Q: What chemical problem does this site pose? The target is an anti-sigma factor antagonist from Streptosporangiaceae: MDLSMENRLDWTICRVAGEIDIFSAHTLREHLLSALDRPGSRLLLDLSRVTLMDTSGVAVLISTLRRAAQRGGTLRLLAPSQAVCMVLRATGLLAKFAVSSDLTGARTAEPLPNMRLMAS

The starting design is a 64-residue minibinder: MSEAERLFDELERVALNEEALRAIREMRREWRSKDASERESKKMVRILKAAIGAVKLVKALLNN

Modelled complex:
């Protein structure tokens, strides 16, 4: 598994390549959860080069989504590969994640998450 | 019956909800409609095993 992180003002892009399995999942989990430690952090997770994702990878995605909710941040999956999509579709979990096909859409499509709280 | 077909049977049996079952059945129809190579078949088997494991993980988390 290859992993890269790019930080911007109010968002981080994490790019993952190769296989996510029990040997790599812990490292991935640490990086993703750290990227969501600050309140309101936005994480774009690029899974376009992931060739296989097993059960441990699914657990990491669930943990990351929960951390984002806990910290008022967001997680968006960017261009998940066929291997990732098939696992998430088969488990019924794909609908739980915000998904974008490219970076421009991912950065601009997100609704303002606290607007509902302010407007009510 | 191929290994992929057996794994699709298991995945349908353990599906978490109707939406997941519908998605599994759509993927199964797509799989059957193409003439998969040996390499593609082995990749599908690995994906199906991962999905079955993931469903069991989610069930365990819901049950504590």
């Amino acid at each position: 598994m290859d992993l890269s992180m790019e930080n911007r003002l109010d968002w981080t892009i994490c790019r993952v390549a190769g296989e996510i399995d029990i040997f790599s999942a812990h490292t991935l989990r640490e990086h993703l959860l750290s990227a969501l430690d600050r309140p309101g952090s936005r994480l774009l997770l690029d899974l376009s080069r992931v060739t296989l994702m097993d059960t441990s990878g699914v657990a990491v995605l669930i943990s990351t989504l929960r951390r984002a909710a806990q910290r008022g941040g967001t997680l968006r999956l960017l261009a998940p590969s066929q291997a990732v999509c098939m696992v998430l579709r088969a488990t019924g979990l794909l609908a739980k994640f915000a998904v974008s096909s490219d970076l421009t859409g991912a950065r601009t499509a997100e609704p303002l998450p606290n607007m509902r709280l302010m407007a009510s | 019956m191929s290994e992929a077909e057996r794994l699709f049977d298991e995945l349908e049996r353990v599906a978490l909800n109707e939406e997941a079952l519908r998605a599994i059945r759509e993927m199964r129809r797509e799989w059957r409609s193409k003439d998969a190579s040996e390499r593609e078949s082995k990749k599908m088997v690995r994906i199906l095993k991962a999905a079955i494991g993931a469903v069991k993980l989610v069930k365990a988390l819901l049950n504590n």

A: The binder has to cover nonpolar side chains on the target's helices, including Val58, Met86 and Ala90, while accommodating the charged target residues Glu19, Asp54 and Arg89. It faces them mainly with its second and third helices. Every structure and outcome here is computed, not measured in a laboratory.

Q: Taking the start as the reference, does binding survive changing the binder's alanine 23 to glutamine, lysine 43 to arginine and alanine 51 to serine?

A: Yes, and it is predicted to improve. On helix 2, Gln23 keeps alanine's packing against target Arg89 and adds a hydrogen bond to it. On helix 3, Arg43 hydrogen-bonds to the backbone of target Thr51, which lysine only grazes, while Ser51 stays in light contact. The new bonds may explain the gain, but no mutation is tested alone. This mutant becomes the reference.

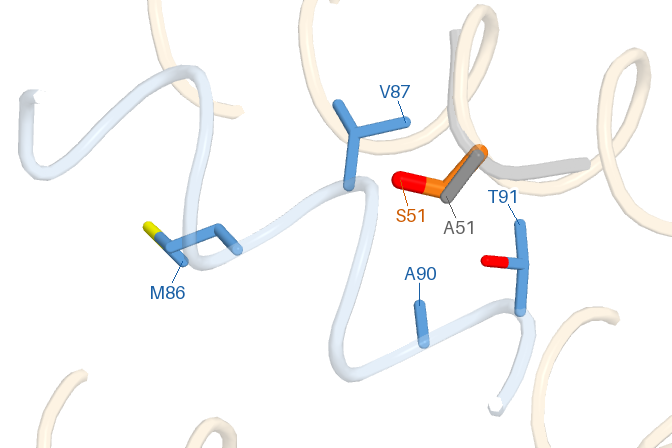
Alanine 51 to serine, with the old side chain gray, the new one orange, and target Met86, Val87, Ala90 and Thr91 blue. Here and below, any dashes link polar atoms that lie close in one sampled model; some don't hold up in repeat predictions, and the text doesn't count them.

Q: Does phenylalanine 8 to tryptophan weaken binding?

A: No, it strengthens predicted binding. Phe8 on helix 1 has no lasting target contact, whereas the larger indole reaches target Met86, plausibly burying more nonpolar surface. Elsewhere, binder Leu16 meets target Thr91 and binder Arg43 hydrogen-bonds to target Gln82, though binder Leu61 leaves target Ile62. Trp8 is carried forward.

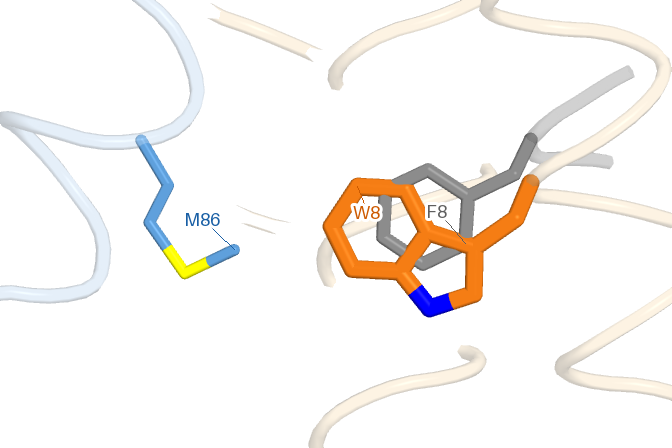
Phenylalanine 8 to tryptophan, with target Met86.

Q: Does alanine 54 to tyrosine impair binding?

A: Yes, predicted binding is severely impaired. Ala54 on helix 3 makes a backbone hydrogen bond to target Thr55 and rests against target Val58. The mutant cannot be placed reliably on the target, probably because so close an approach leaves no room for a ring. The reference stands.

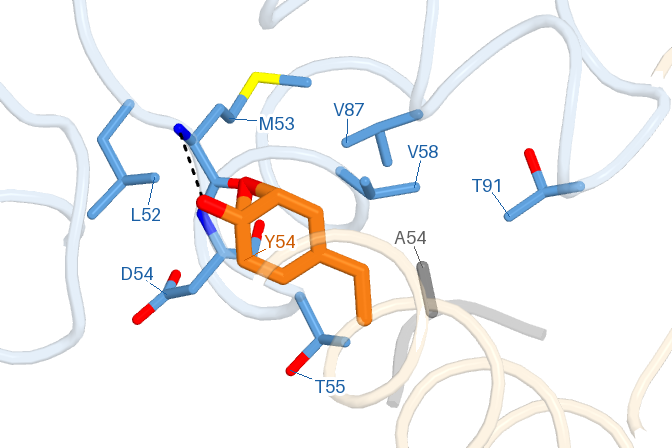
Alanine 54 to tyrosine, with target residues including Thr55, Val58 and Val87.

Q: What's the binding outcome of leucine 57 to phenylalanine?

A: A predicted improvement. Leu57 on helix 3 lies against target Thr55 and Ala59. Phenylalanine keeps both and adds target Val58, so a broad nonpolar ring seems to suit this patch. Binder Ala54 loses its contact with that valine, but binder Gly53 gains a backbone hydrogen bond to target Thr55, and binder Val55 meets target Ala90. Phe57 joins the reference.

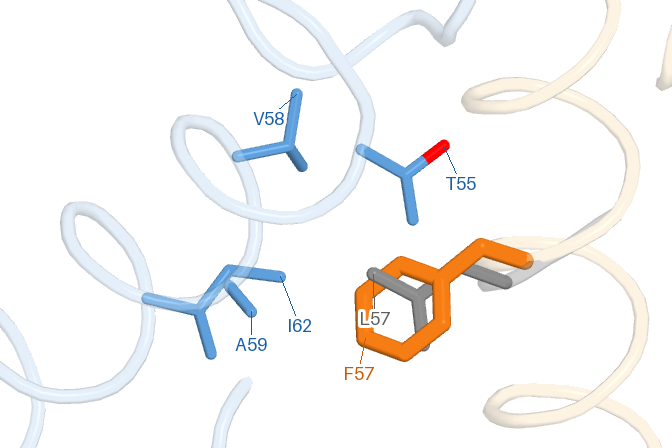
Leucine 57 to phenylalanine, with target Thr55, Val58, Ala59 and Ile62.

Q: Alanine 54 to leucine: good idea or bad idea for binding?

A: Predicted binding drops sharply, so alanine stays. The reference holds Ala54 within backbone hydrogen-bonding distance of target Thr55, while the mutant has no dependable bound arrangement. Since leucine fares like tyrosine, the trouble is probably bulk rather than polarity.

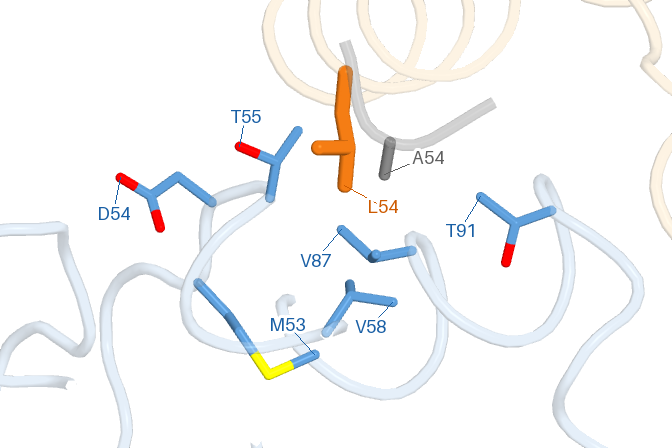
Alanine 54 to leucine, with target residues including Asp54, Thr55 and Val58.

Q: Do glutamate 30 to lysine, phenylalanine 57 to tyrosine and valine 58 to serine together weaken or strengthen the association?

A: They weaken it in the prediction. Lys30 on helix 2 loses glutamate's salt bridge to target Arg89. Tyr57 keeps target Thr55 but loses target Val58 and Ala59. The binder's own Val58 sits against target Thr91 and Leu93, whereas serine only brushes Thr91. Both charge reversal and lost nonpolar packing could contribute, and none of these mutations is kept.

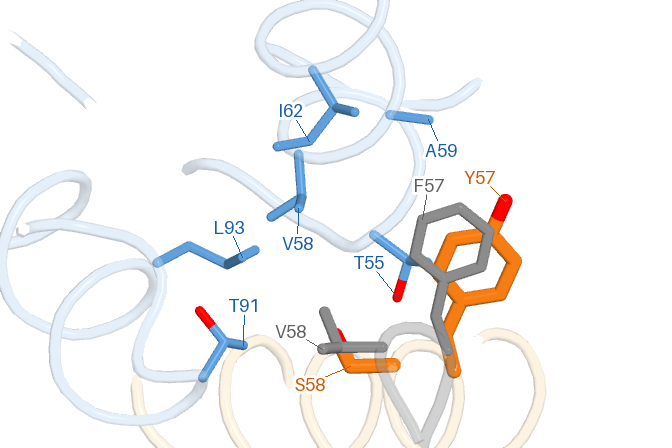
Phenylalanine 57 to tyrosine and valine 58 to serine, with target residues including Thr55, Val58, Ala59, Thr91 and Leu93.

Q: Does binding survive glutamine 23 to aspartate, alanine 54 to tryptophan and valine 58 to isoleucine intact?

A: No, it is predicted to weaken greatly, and the reference stays. The original residues engage target Arg89, Thr55, Thr91 and Leu93, but the mutant's placement is too uncertain to assign contacts. Crowding at binder position 54 would fit the tyrosine and leucine results, though the other mutations may matter too.

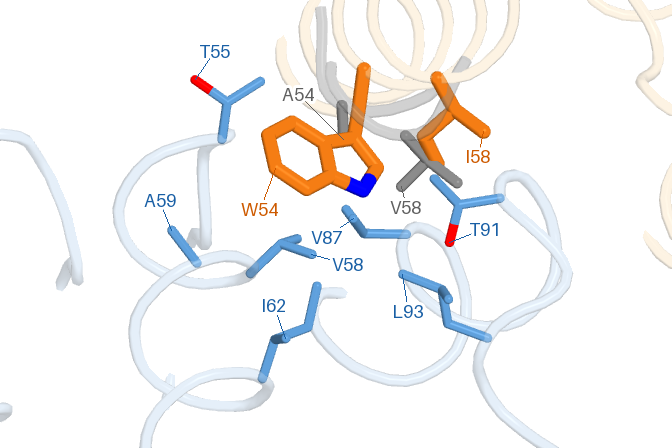
Alanine 54 to tryptophan and valine 58 to isoleucine, with target residues including Thr55, Val58, Thr91 and Leu93.

Q: Do glutamine 23 to methionine, isoleucine 47 to valine and alanine 54 to glycine weaken binding?

A: Yes, the predicted loss is large, so they are dropped. Met23 lies against target Arg89 without glutamine's hydrogen bond, and binder Glu26 loses its salt bridge there. The shorter Val47 on helix 3 keeps target Met86 but loses target Ala83. Gly54 retains the backbone hydrogen bond, though glycine may destabilize the helix. Binder Phe57 gains target Ile62, apparently too little to compensate.

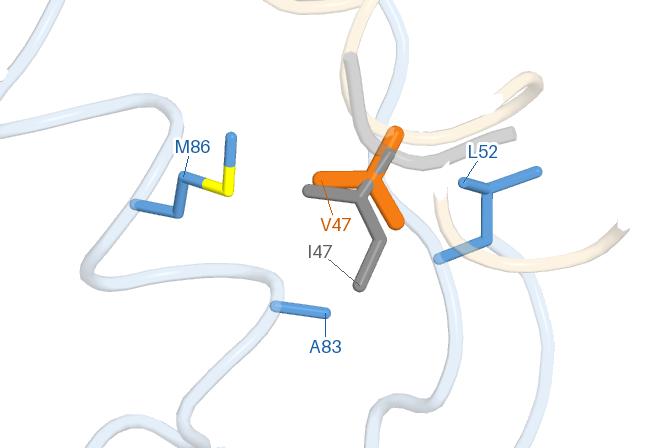
Isoleucine 47 to valine, with target Leu52, Ala83 and Met86.

Q: Does serine 33 to lysine impair binding?

A: No, predicted binding is left about the same. Neither side chain at this helix 2 position makes a sustained target contact, which probably explains the indifference. The reference keeps serine.

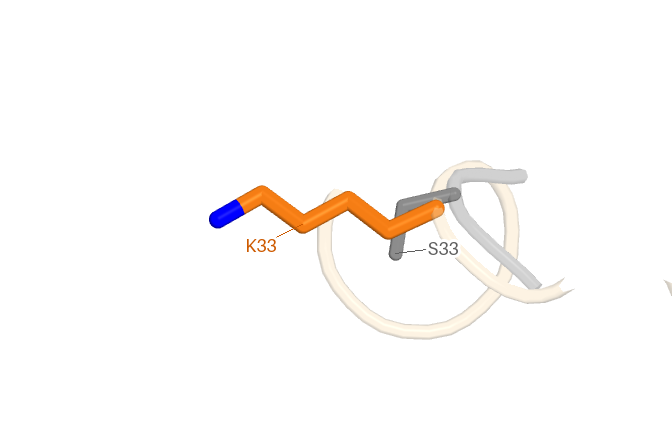
Serine 33 to lysine, with no target residue near enough to draw.

Q: What's the outcome of arginine 46 to phenylalanine?

A: A reduction in predicted binding. Arg46 on helix 3 forms a salt bridge with target Glu19 and leans on target Leu52. Phenylalanine cannot pair with the charge and hardly reaches the leucine, so it seems to fill neither role. Arginine stays.

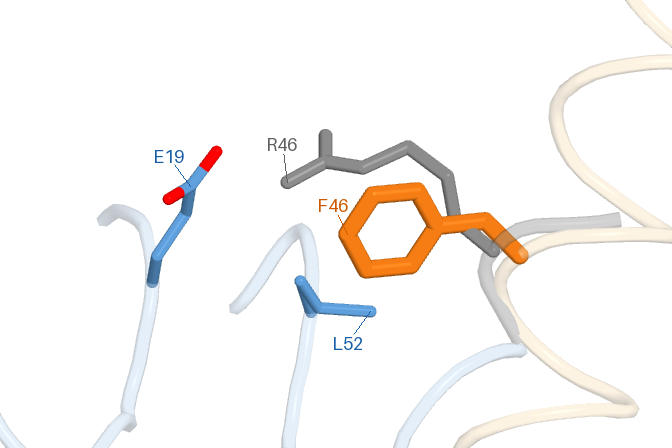
Arginine 46 to phenylalanine, with target Glu19 and Leu52.

Q: Methionine 27 to valine, methionine 44 to leucine and isoleucine 47 to valine: good or bad for binding?

A: Modelled binding drops, so the reference holds. Val27 on helix 2 keeps target Met86 and Arg89 but loses target Ala90. Leu44 on helix 3 loses methionine's contact with target Met86, while Val47 this time keeps both of isoleucine's partners. Shorter reach may be the collective cost, even though binder Trp31 now meets target Gln82 and Met86, and binder Lys34 hydrogen-bonds to that glutamine.

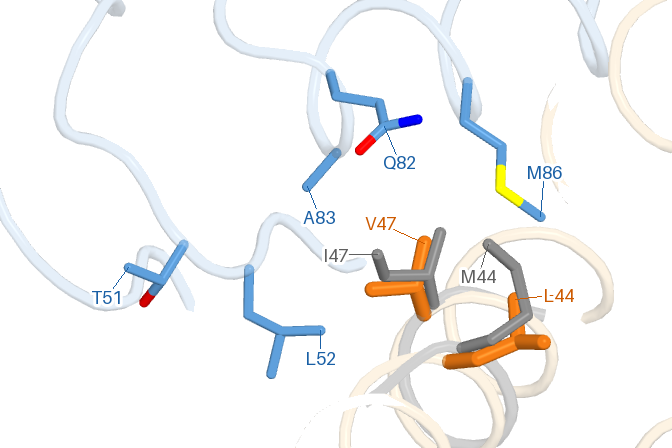
Isoleucine 47 to valine and methionine 44 to leucine, with target residues including Gln82, Ala83 and Met86.

Q: Does binding survive leucine 16 to isoleucine, arginine 43 to lysine and serine 51 to alanine?

A: Yes, it is predicted to stay essentially intact. Ile16, in a binder loop, touches target Thr91 as leucine does. Lys43 gives up the hydrogen bond to target Gln82, while Ala51 settles against target Val87, which serine only skims. These effects may be small or may cancel. The reference is unchanged.

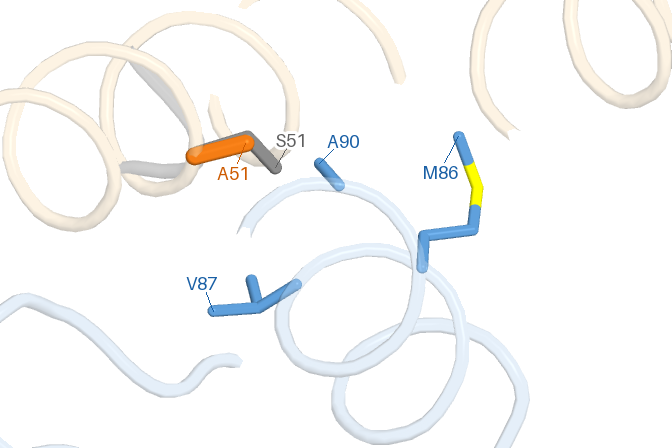
Serine 51 to alanine, with target Met86, Val87 and Ala90.

Q: Do isoleucine 24 to glutamate, methionine 27 to tryptophan and glycine 53 to leucine weaken binding?

A: Yes, predicted binding falls steeply, with no trustworthy bound structure. In the reference, Ile24 and Met27 on helix 2 cover target Ala90, and binder Gly53 bonds through the backbone to target Thr55. A buried charge or added bulk could disrupt that fit, but the causes cannot be separated. None is kept.

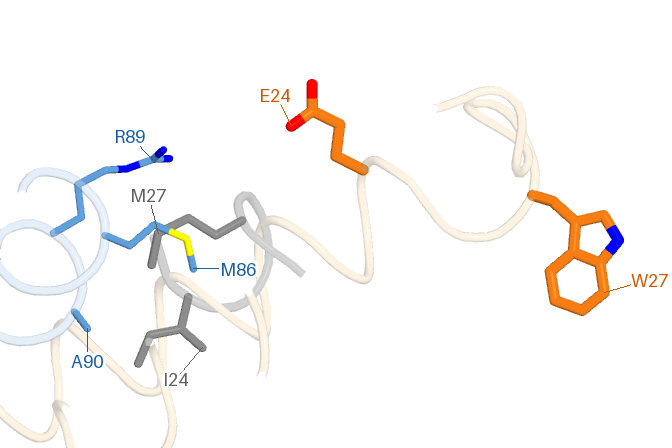
Methionine 27 to tryptophan and isoleucine 24 to glutamate, overlaid on the reference's pose, with target Met86, Arg89 and Ala90.

Q: Does leucine 16 to isoleucine alone impair binding?

A: No, computed binding is about the same. Both isomers rest on target Thr91, suggesting that this loop contact tolerates either branching pattern. Leucine stays.

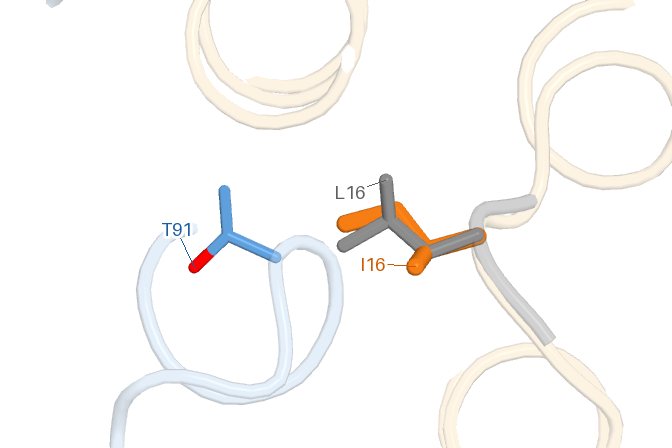
Leucine 16 to isoleucine, with target Thr91.

Q: What's the outcome of isoleucine 24 to phenylalanine, methionine 44 to arginine and alanine 50 to leucine?

A: A large reduction in predicted binding, so the reference remains. Phe24 still meets target Ala90, but Arg44 loses target Met86. Leu50 on helix 3 keeps target Asp54 and adds target Leu52. Although other contacts form, binder Met27 loses target Ala90 and binder Gly53 loses its bond to target Thr55, suggesting that the larger side chains shift the fit.

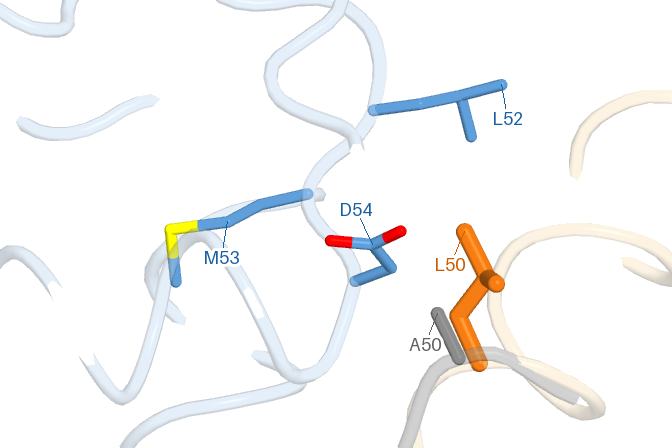
Alanine 50 to leucine, with target Leu52, Met53 and Asp54.

Q: Does arginine 43 to lysine alone weaken or strengthen the association?

A: Neither, according to the prediction. Lysine only grazes target Thr51 and Gln82, so arginine's hydrogen bond to the latter appears dispensable. The reference keeps arginine.

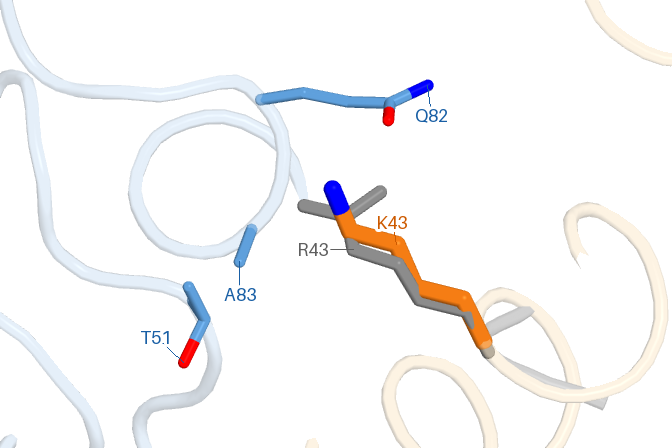
Arginine 43 to lysine, with target Thr51, Gln82 and Ala83.

Q: Which design is best overall?

A: The reference carrying Trp8, Gln23, Arg43, Ser51 and Phe57. It has a confidently modelled interface and is predicted to bind far better than the start. Its sequence is: MSEAERLWDELERVALNEEALRQIREMRREWRSKDASERESKRMVRILKASIGAVKFVKALLNN

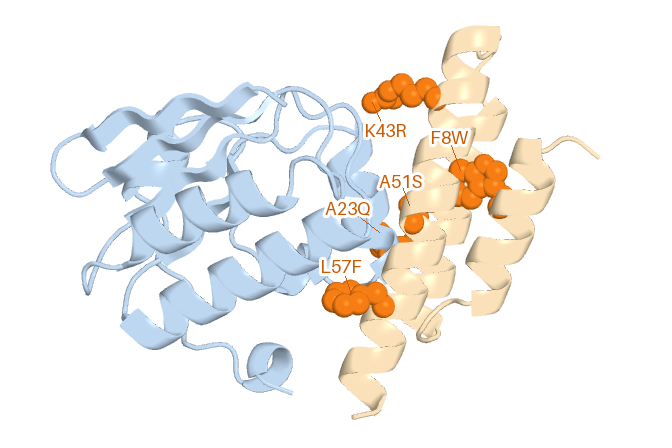
The whole final complex, with the target pale blue, the binder pale orange and side chains that differ from the start as orange spheres.

Q: What does this target want from a binder?

A: The predictions favor aromatic side chains at two binder positions: Trp8 against target Met86, and Phe57 across target Thr55, Val58 and Ala59. They also favor binder Arg46 paired with target Glu19.

With less certainty, because the evidence comes from combined mutations, they favor nonpolar packing from binder Ile24, Met27, Met44, Ile47 and Val58, small residues at 50 and 53, and binder Gln23, Glu26 and Glu30 as polar partners for target Arg89. Binder positions 16, 33 and 43 tolerate the replacements tried.

They disfavor shortening the nonpolar side chains around target Met86 or removing the partners of the target's charges. Most clearly, they disfavor bulk at binder position 54, where alanine appears to let helix 3 sit close to target Thr55.